Client: What surface does the binder cover on this target, a DUF2141 domain-containing protein from Alphaproteobacteria?

The target sequence is: MKFSRNAVFLLVLLNSTLAIAENLTVKVVGISKAVGNVHIALYNDSSHFPKREGMLEKAIVPVRNQTVTWVFRNLSEGHYAVATYHDANGDHEFNQGFLGLPLEDYGFSMDATGFLSAPDFSDAAFTISGLDRTIIIDLDP

The starting design, a 67-residue minibinder, is: MKRKRMLLRRHRGTEAYLILEGDEVYVYITYKGKTHLIHEGSLEEVIEEMAEAGEYELAEELKKLAQ

Here is the predicted structure of the unmutated complex.
């Protein structure tokens, strides 16, 4: 008795590579005055962090109270960092004064800080992998 | 002669301040528990530098401190 061969049911396991695209919620807290805007910049490149030309995405969010929230959508898995500042006077510039000291409140992801400069990307970096993520940046810790 | 202190900026655990001693001004930053001298000059020089940076209120505060 011969079994009929070869209905090869091509079990197409859908090798749809799951294109994982996650949302990043950035909450900026500790905003000293309900005026102006918060600038939020997203980076995924260590060589241009935190320069303007290195921004992957940016948001300018009006301040109505001591907190703003922004959602960056459809991010690929990877390493990211966020830089933010409170543009209280609305001039869209990160203002500096005597000795180059910043005049505006600022912060970086992972509570990163630098000495006399912005922190390194690696100190501010966090991973997006498989799940949506929320980070909090406190301008007045 | 007394040392007089003036806060310049405080943000995220970093504090920038100056010490006025006689006619000399010393500018420090405290960062991660360590204090660093980042600038020094005469009183008149520092007042002018503040004004040139557009920090007129800061320059006036330093003038008052020196009185």
């Amino acid at each position: 008795m011969k079994f009929s061969r070869n209905a090869v049911f091509l079990l197409v396991l859908l090798n749809s590579t799951l294109a994982i695209a996650e949302n990043l919620t950035v909450k900026v807290v500790g905003i000293s005055k309900a005026v102006g805007n918060v600038h939020i910049a997203l980076y995924n490149d260590s060589s241009h962090f935190p320069k303007r030309e290195g921004m992957l995405e940016k948001a300018i969010v009006p301040v109505r109270n001591q907190t703003v929230t922004w959602v960056f959508r459809n991010l690929s898995e990877g390493h990211y960092a966020v830089a933010t500042y409170h543009d209280a006077n609305g001039d869209h510039e990160f203002n500096q004064g005597f000795l180059g000291l910043p005049l505006e409140d600022y912060g970086f992801s992972m509570d990163a800080t630098g000495f006399l400069s912005a922190p390194d990307f690696s100190d501010a970096a966090f991973t997006i992998s498989g799940l949506d993520r929320t980070i909090i940046i406190d301008l007045d810790p | 002669m007394k040392r007089k202190r003036m806060l310049l900026r405080r943000h995220r655990g970093t504090e920038a301040y100056l010490i006025l001693e006689g006619d000399e001004v010393y500018v420090y930053i405290t960062y991660k528990g360590k204090t660093h001298l980042i600038h020094e000059g005469s009183l008149e020089e520092v007042i002018e530098e503040m004004a040139e940076a557009g920090e007129y209120e800061l320059a006036e505060e330093l003038k008052k401190l020196a009185q």

Consultant: It covers a patch of strands and loops. Target Phe98 and Leu99 meet the binder's sheet and helix, target Thr113 through Leu116 meet its third and fourth strands, and target Pro102 through Gly107 and Asp138 through Pro141 meet its first strand and the following loop. Every structure and binding outcome here is computed, with nothing measured.

Client: Taking the substitutions in the binder in order, what does Ile38→Leu do?

Consultant: It scores about level with the starting design. On the fourth strand, leucine keeps isoleucine's contact with target Leu116 and adds Leu99. Either hydrophobic shape seems to suit these leucines, and the start remains the working design.

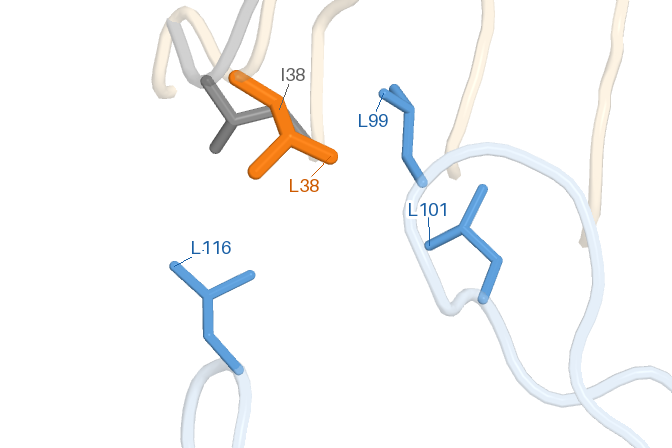
Ile38→Leu near target Leu99 and Leu116, with the old side chain gray, the new one orange and target residues blue. The close-ups each come from a single predicted structure, whose polar contacts are dashed; a bond that most other predictions lack is treated as absent in the text.

Client: And Lys32→Arg?

Consultant: Predicted binding is essentially unchanged, so lysine stays. Both positively charged side chains only graze target Thr113 from a binder loop.

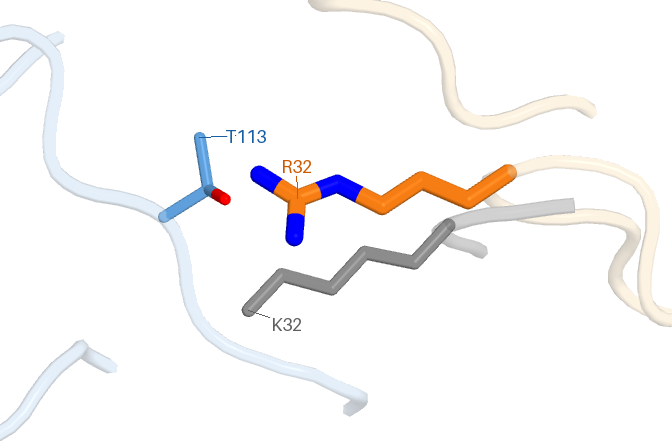
Lys32→Arg beside target Thr113.

Client: What about Ala53→Ser + Glu55→Phe?

Consultant: The pair scores far below the working design, with no reliable binding pose. Ala53 in the helix and Glu55 in the next loop both lie against target Gly97 and Phe98, and Glu55 hydrogen-bonds to the Phe98 backbone. A phenylalanine side chain cannot make such a bond, which may matter, though serine could share the blame.

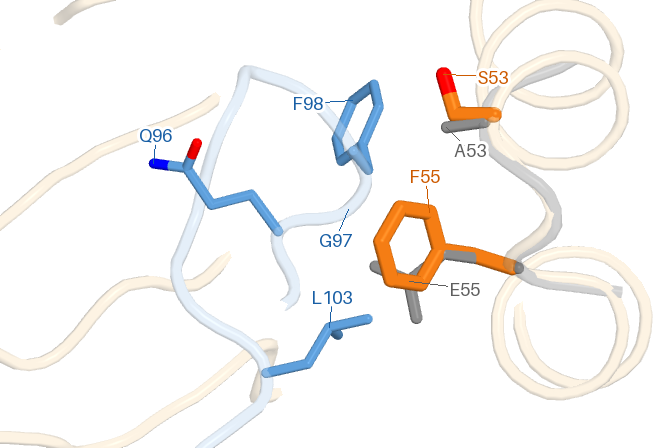
Ala53→Ser + Glu55→Phe, overlaid on the earlier design's pose, near target Gly97 and Phe98.

Client: How does Val27→Ile + Met50→Glu fare?

Consultant: The calculation strongly disfavors it and cannot place the binder with confidence. Val27, on the third strand, touches target Phe98 and Leu99, while Met50 meets Phe98 from the helix. A charge beside that ring is plausibly costly, and the larger isoleucine may crowd it.

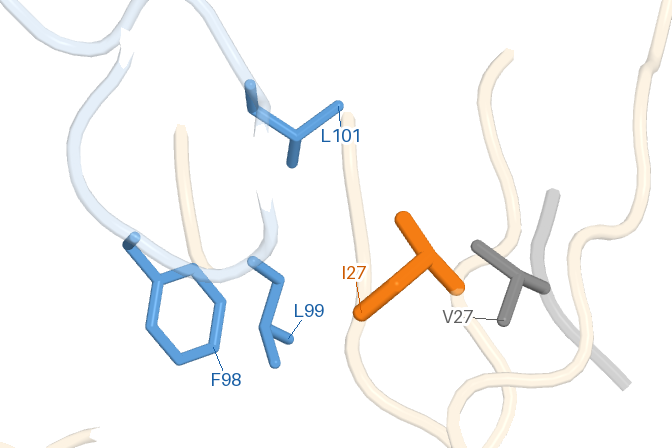
Val27→Ile with target Phe98, Leu99 and Leu101.

Client: Next is Ile29→Tyr + Tyr31→His.

Consultant: Predicted binding is stronger, and this becomes the working design. Ile29 touched only target Leu116, whereas tyrosine also reaches Phe115 and hydrogen-bonds to the Leu116 backbone. Farther along the third strand, histidine keeps Tyr31's hydrogen bond to target Thr113 and its packing against Gly114 and Phe115, but bonds to the backbone of Gly114 instead of Thr113. Rings with polar groups seem suited to a loop offering both hydrophobic surface and exposed backbone, though neither substitution can be credited alone.

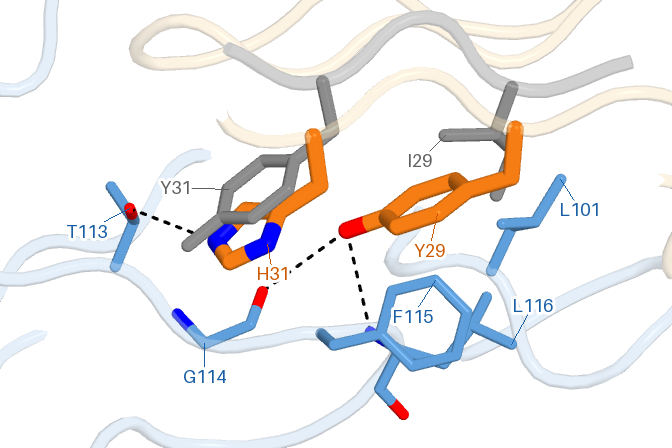
Ile29→Tyr + Tyr31→His along target Thr113, Gly114, Phe115 and Leu116.

Client: What happens with Tyr29→Phe + Glu55→Leu?

Consultant: It falls far below the working design and has no dependable pose. Position 29 loses its hydroxyl, the likely partner of the target Leu116 backbone, and position 55 loses its carboxylate beside target Phe98. The start had a pose without a hydroxyl at 29, so I suspect Glu55 more.

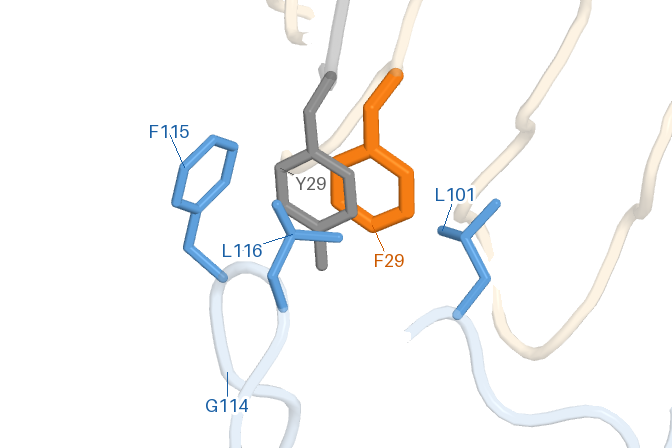
Tyr29→Phe near target Phe115 and Leu116.

Client: And Leu8→Arg + Met50→Leu?

Consultant: Predicted binding is much weaker, and the pose is uncertain. Leu8, on the first strand, rests against target Phe98 and Leu101, an unwelcoming place for a charge. Leucine at 50 stays hydrophobic but branches where methionine does not, so either change could disturb the fit around Phe98.

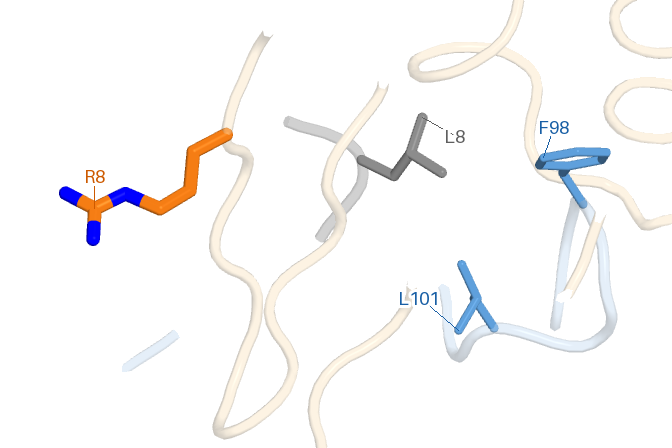
Leu8→Arg, overlaid on the earlier design's pose, with target Phe98 and Leu101.

Client: What does Met50→Arg + Ala53→Val give?

Consultant: It is heavily disfavored by the calculation, which finds no trustworthy pose. Both original helix residues contact target Phe98. Arginine brings charge to that ring and valine adds bulk where alanine also meets target Gly97, so both may fit poorly.

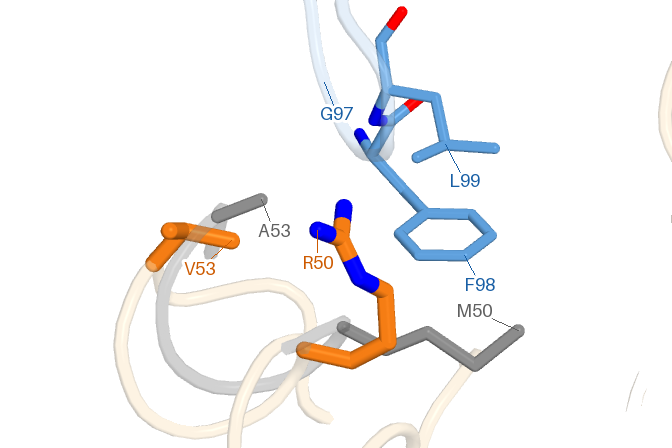
Met50→Arg + Ala53→Val, overlaid on the earlier design's pose, near target Gly97 and Phe98.

Client: How about Arg9→Lys + His11→Phe?

Consultant: That scores below the working design. Lysine keeps the salt bridge to target Asp105 but loses arginine's hydrogen bonds to the Pro102 and Glu104 backbone. Phenylalanine still touches target Tyr106, without histidine's bond to its backbone. The binder's first strand probably needs side chains that can engage this stretch of backbone.

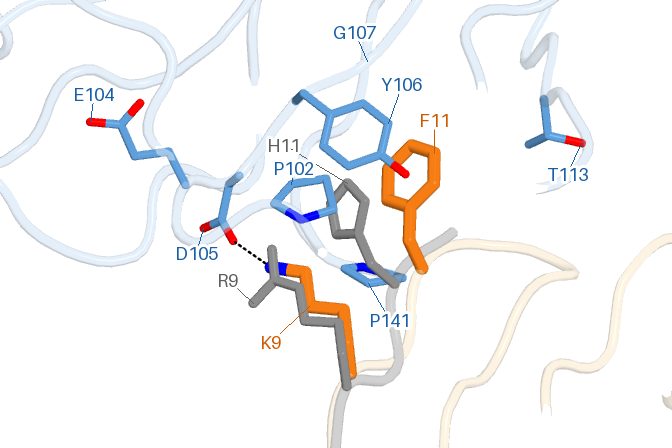
Arg9→Lys + His11→Phe near target Pro102, Glu104, Asp105 and Tyr106.

Client: And Val27→Met + Met50→Phe?

Consultant: Predicted binding drops sharply, with no convincing pose. Both replacements are hydrophobic but larger than the residues that met target Phe98, which suggests that shape matters here as well as greasiness.

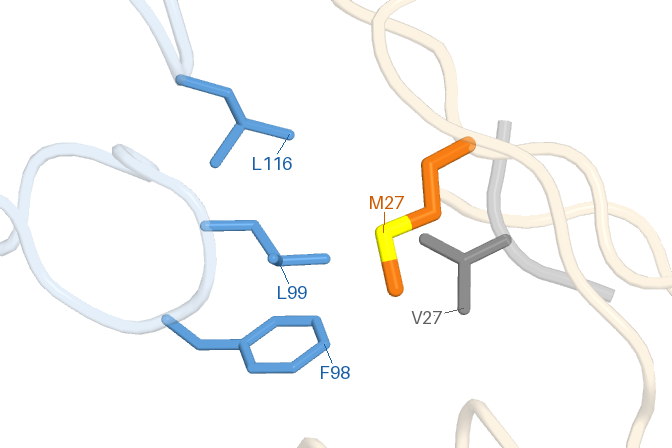
Val27→Met with target Phe98, Leu99 and Leu116.

Client: What does Arg10→Tyr change?

Consultant: It scores about the same and is not kept. Arginine only brushes target Pro141, and tyrosine makes no lasting contact. Elsewhere, binder Tyr29 loses its bond to the target Leu116 backbone without evident cost, so that bond may be dispensable.

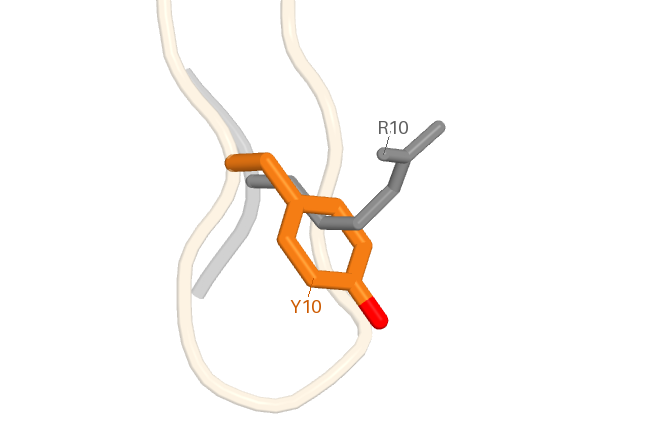
Arg10→Tyr, with no target residue near enough to be drawn.

Client: What about Leu8→Met + Glu55→Tyr?

Consultant: The calculation strongly disfavors the pair and leaves the pose unresolved. Methionine is a mild change beside target Phe98 and Leu101, while tyrosine puts a bulky ring where glutamate bonded to the Phe98 backbone. The latter looks more disruptive, but the effects cannot be separated.

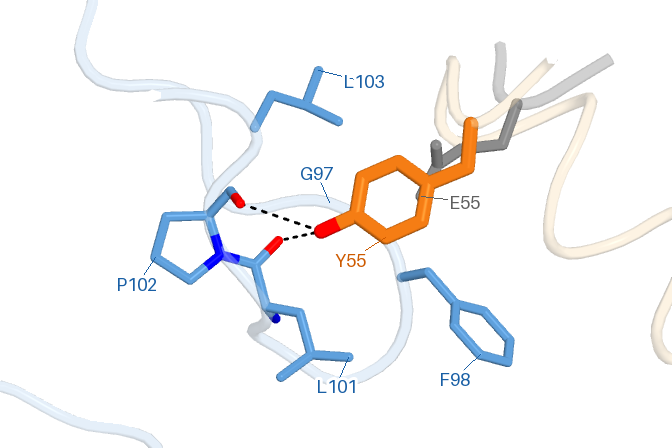
Glu55→Tyr near target Gly97, Phe98 and Leu103.

Client: And His31→Gln?

Consultant: Predicted binding holds about steady, and histidine stays. Glutamine gives up the bond to target Thr113 and the packing against Gly114 and Phe115, but keeps the Gly114 backbone bond. A hydrogen bond to this loop may count for more than a ring.

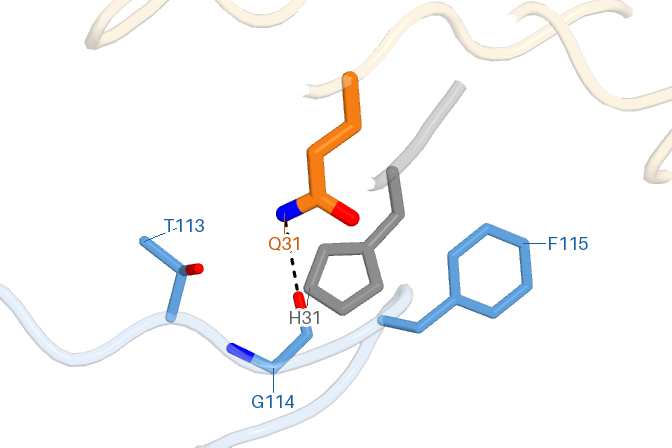
His31→Gln beside target Thr113, Gly114 and Phe115.

Client: How does Arg9→Val + Glu49→Gln come out?

Consultant: It scores far below the working design. Valine touches target Leu101 but forfeits arginine's bonds to the Pro102 and Glu104 backbone and its salt bridge to Asp105. Glutamine in the helix meets target Phe98 as glutamate did, yet binder Glu55 loses its hold on that residue. Either set of losses could explain the drop.

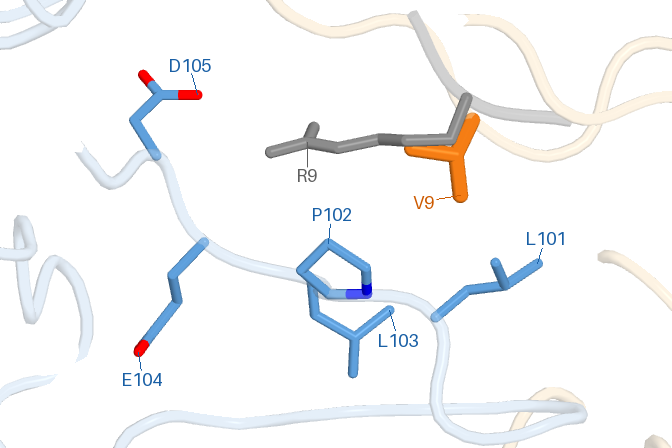
Arg9→Val near target Leu101, Pro102, Glu104 and Asp105.

Client: What about Arg12→Gln?

Consultant: It is favored by the calculation and joins the working design. From the loop after the first strand, arginine made a salt bridge to target Asp111 and a bond to the Asp138 backbone. Glutamine gives up the salt bridge, keeps the Asp138 bond, adds one to the Tyr106 backbone, and lies against Tyr106 and Pro141. Its shorter side chain, whose amide can both donate and accept hydrogen bonds, appears to bridge these segments better.

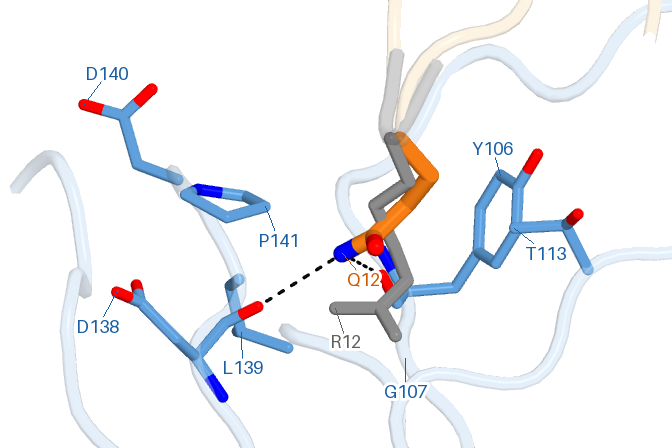
Arg12→Gln among target Tyr106, Asp138 and Pro141.

Client: And Thr14→Asn + His39→Phe?

Consultant: Predicted binding is weaker. Position 14, on the second strand, shifts from grazing target Tyr106 to grazing Thr113, and position 39, on the fourth, touches target Leu99 either way. Binder Tyr29 loses its backbone bonds to the target and Gln12 its packing against Tyr106, but the direct contacts offer no clear explanation.

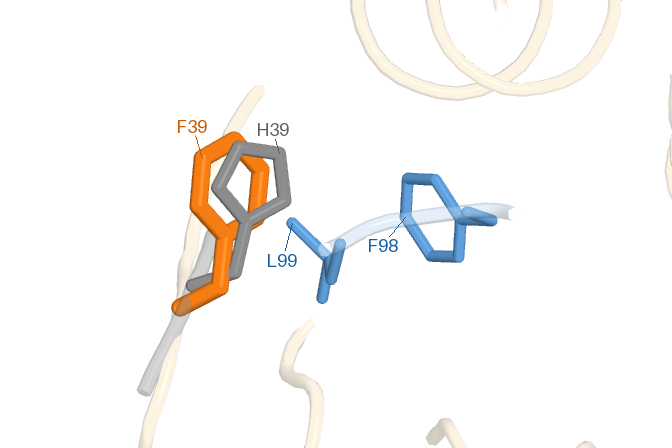
His39→Phe with target Phe98 and Leu99.

Client: What does Gln12→Phe + Ala53→Asp do?

Consultant: It scores below the working design. Phenylalanine touches target Asp111 and Pro141 but loses glutamine's bonds to the Tyr106 and Asp138 backbone, a likely cost. Aspartate keeps alanine's contacts with target Gly97 and Phe98, although its charge may be unwelcome there.

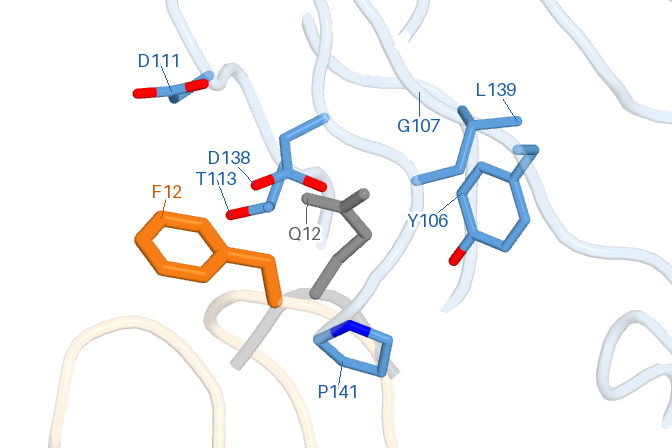
Gln12→Phe near target Tyr106, Asp111, Asp138 and Pro141.

Client: How about His11→Gln + Thr14→Asn?

Consultant: This pair scores above the working design and replaces it. Histidine bonded to the target Tyr106 backbone, whereas glutamine bonds to the backbone of Pro102 and Glu104 and nestles against Pro102 and Tyr106. Binder Arg9 gains contact with target Leu101 while losing its Glu104 bond and Asp105 salt bridge. Asn14 only skims target Thr113 and Gly114, so Gln11 is the likelier contributor, though it is never tried alone.

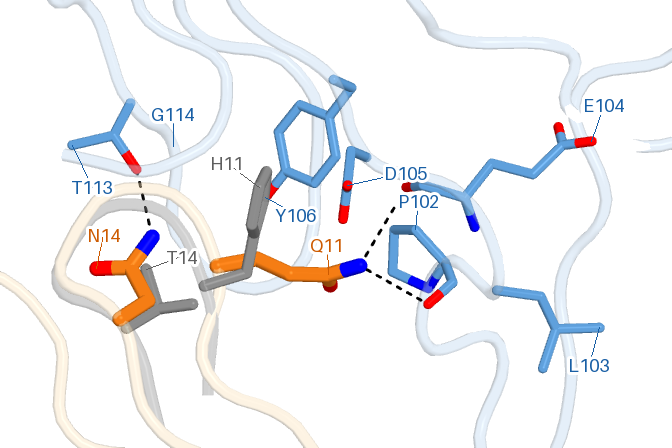
His11→Gln + Thr14→Asn near target Pro102, Glu104, Tyr106 and Thr113.

Client: And Asn14→Asp + His31→Phe?

Consultant: Predicted binding is far weaker. Aspartate adds a charge and loses asparagine's faint contact with the target. Phenylalanine covers target Thr113, Gly114 and Phe115 as histidine did, but lacks the Gly114 backbone bond. Tyrosine, histidine and glutamine all hydrogen-bond to this loop, so that loss is a plausible cause, though aspartate may contribute.

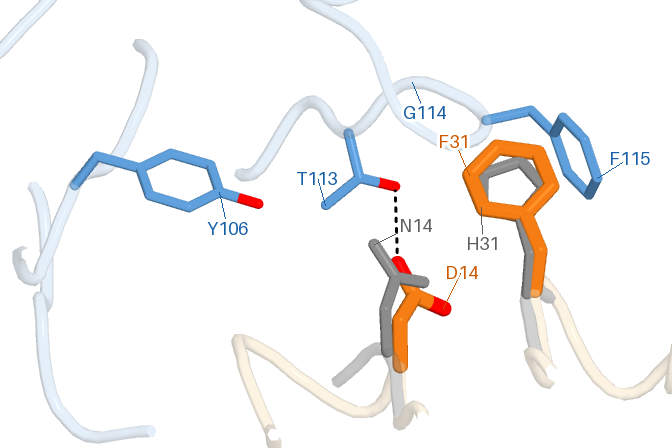
Asn14→Asp + His31→Phe near target Thr113, Gly114 and Phe115.

Client: Which design comes out best overall?

Consultant: The one carrying His11→Gln + Arg12→Gln + Thr14→Asn + Ile29→Tyr + Tyr31→His. It scores far above the start, and its interface is predicted with confidence.

Its sequence is: MKRKRMLLRRQQGNEAYLILEGDEVYVYYTHKGKTHLIHEGSLEEVIEEMAEAGEYELAEELKKLAQ

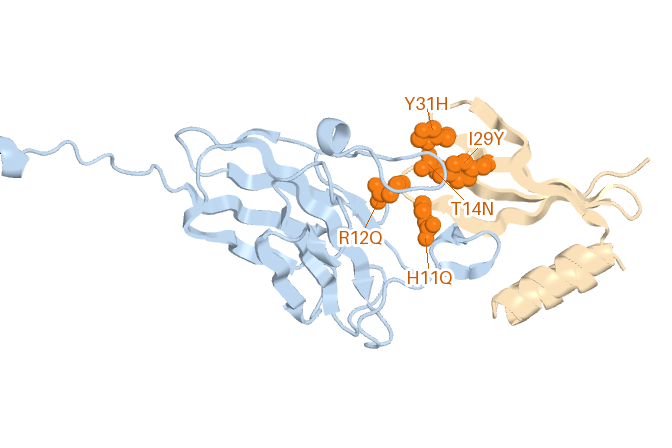
The final complex, with the target pale blue, the binder pale orange and the side chains that differ from the start as orange spheres.

Client: So what does this target want from a binder?

Consultant: The predictions favor a snug, largely hydrophobic cradle for target Phe98, formed by binder Leu8, Val27, Val46, Glu49, Met50 and Ala53, with Glu55 bonding to the Phe98 backbone. Every round that alters Met50 or Glu55 loses the pose, although always alongside a second substitution. New bulk or charge around this cradle is best avoided.

Along target Pro102 through Tyr106 and at Asp138, they favor side chains that hydrogen-bond to backbone: arginine at binder position 9 and glutamine at 11 and 12. These bonds appear to matter more than the salt bridges, and variants with hydrophobic replacements here are all disfavored.

Against target Thr113 through Leu116, they favor tyrosine at binder position 29 together with a hydrogen-bonding residue at 31, such as histidine or glutamine, while isoleucine or leucine serves at 38. Binder positions 10 and 32 seem to contribute little. Throughout, the thing to avoid is trading a side chain that bonds to the target's backbone for one that offers only hydrophobic contact.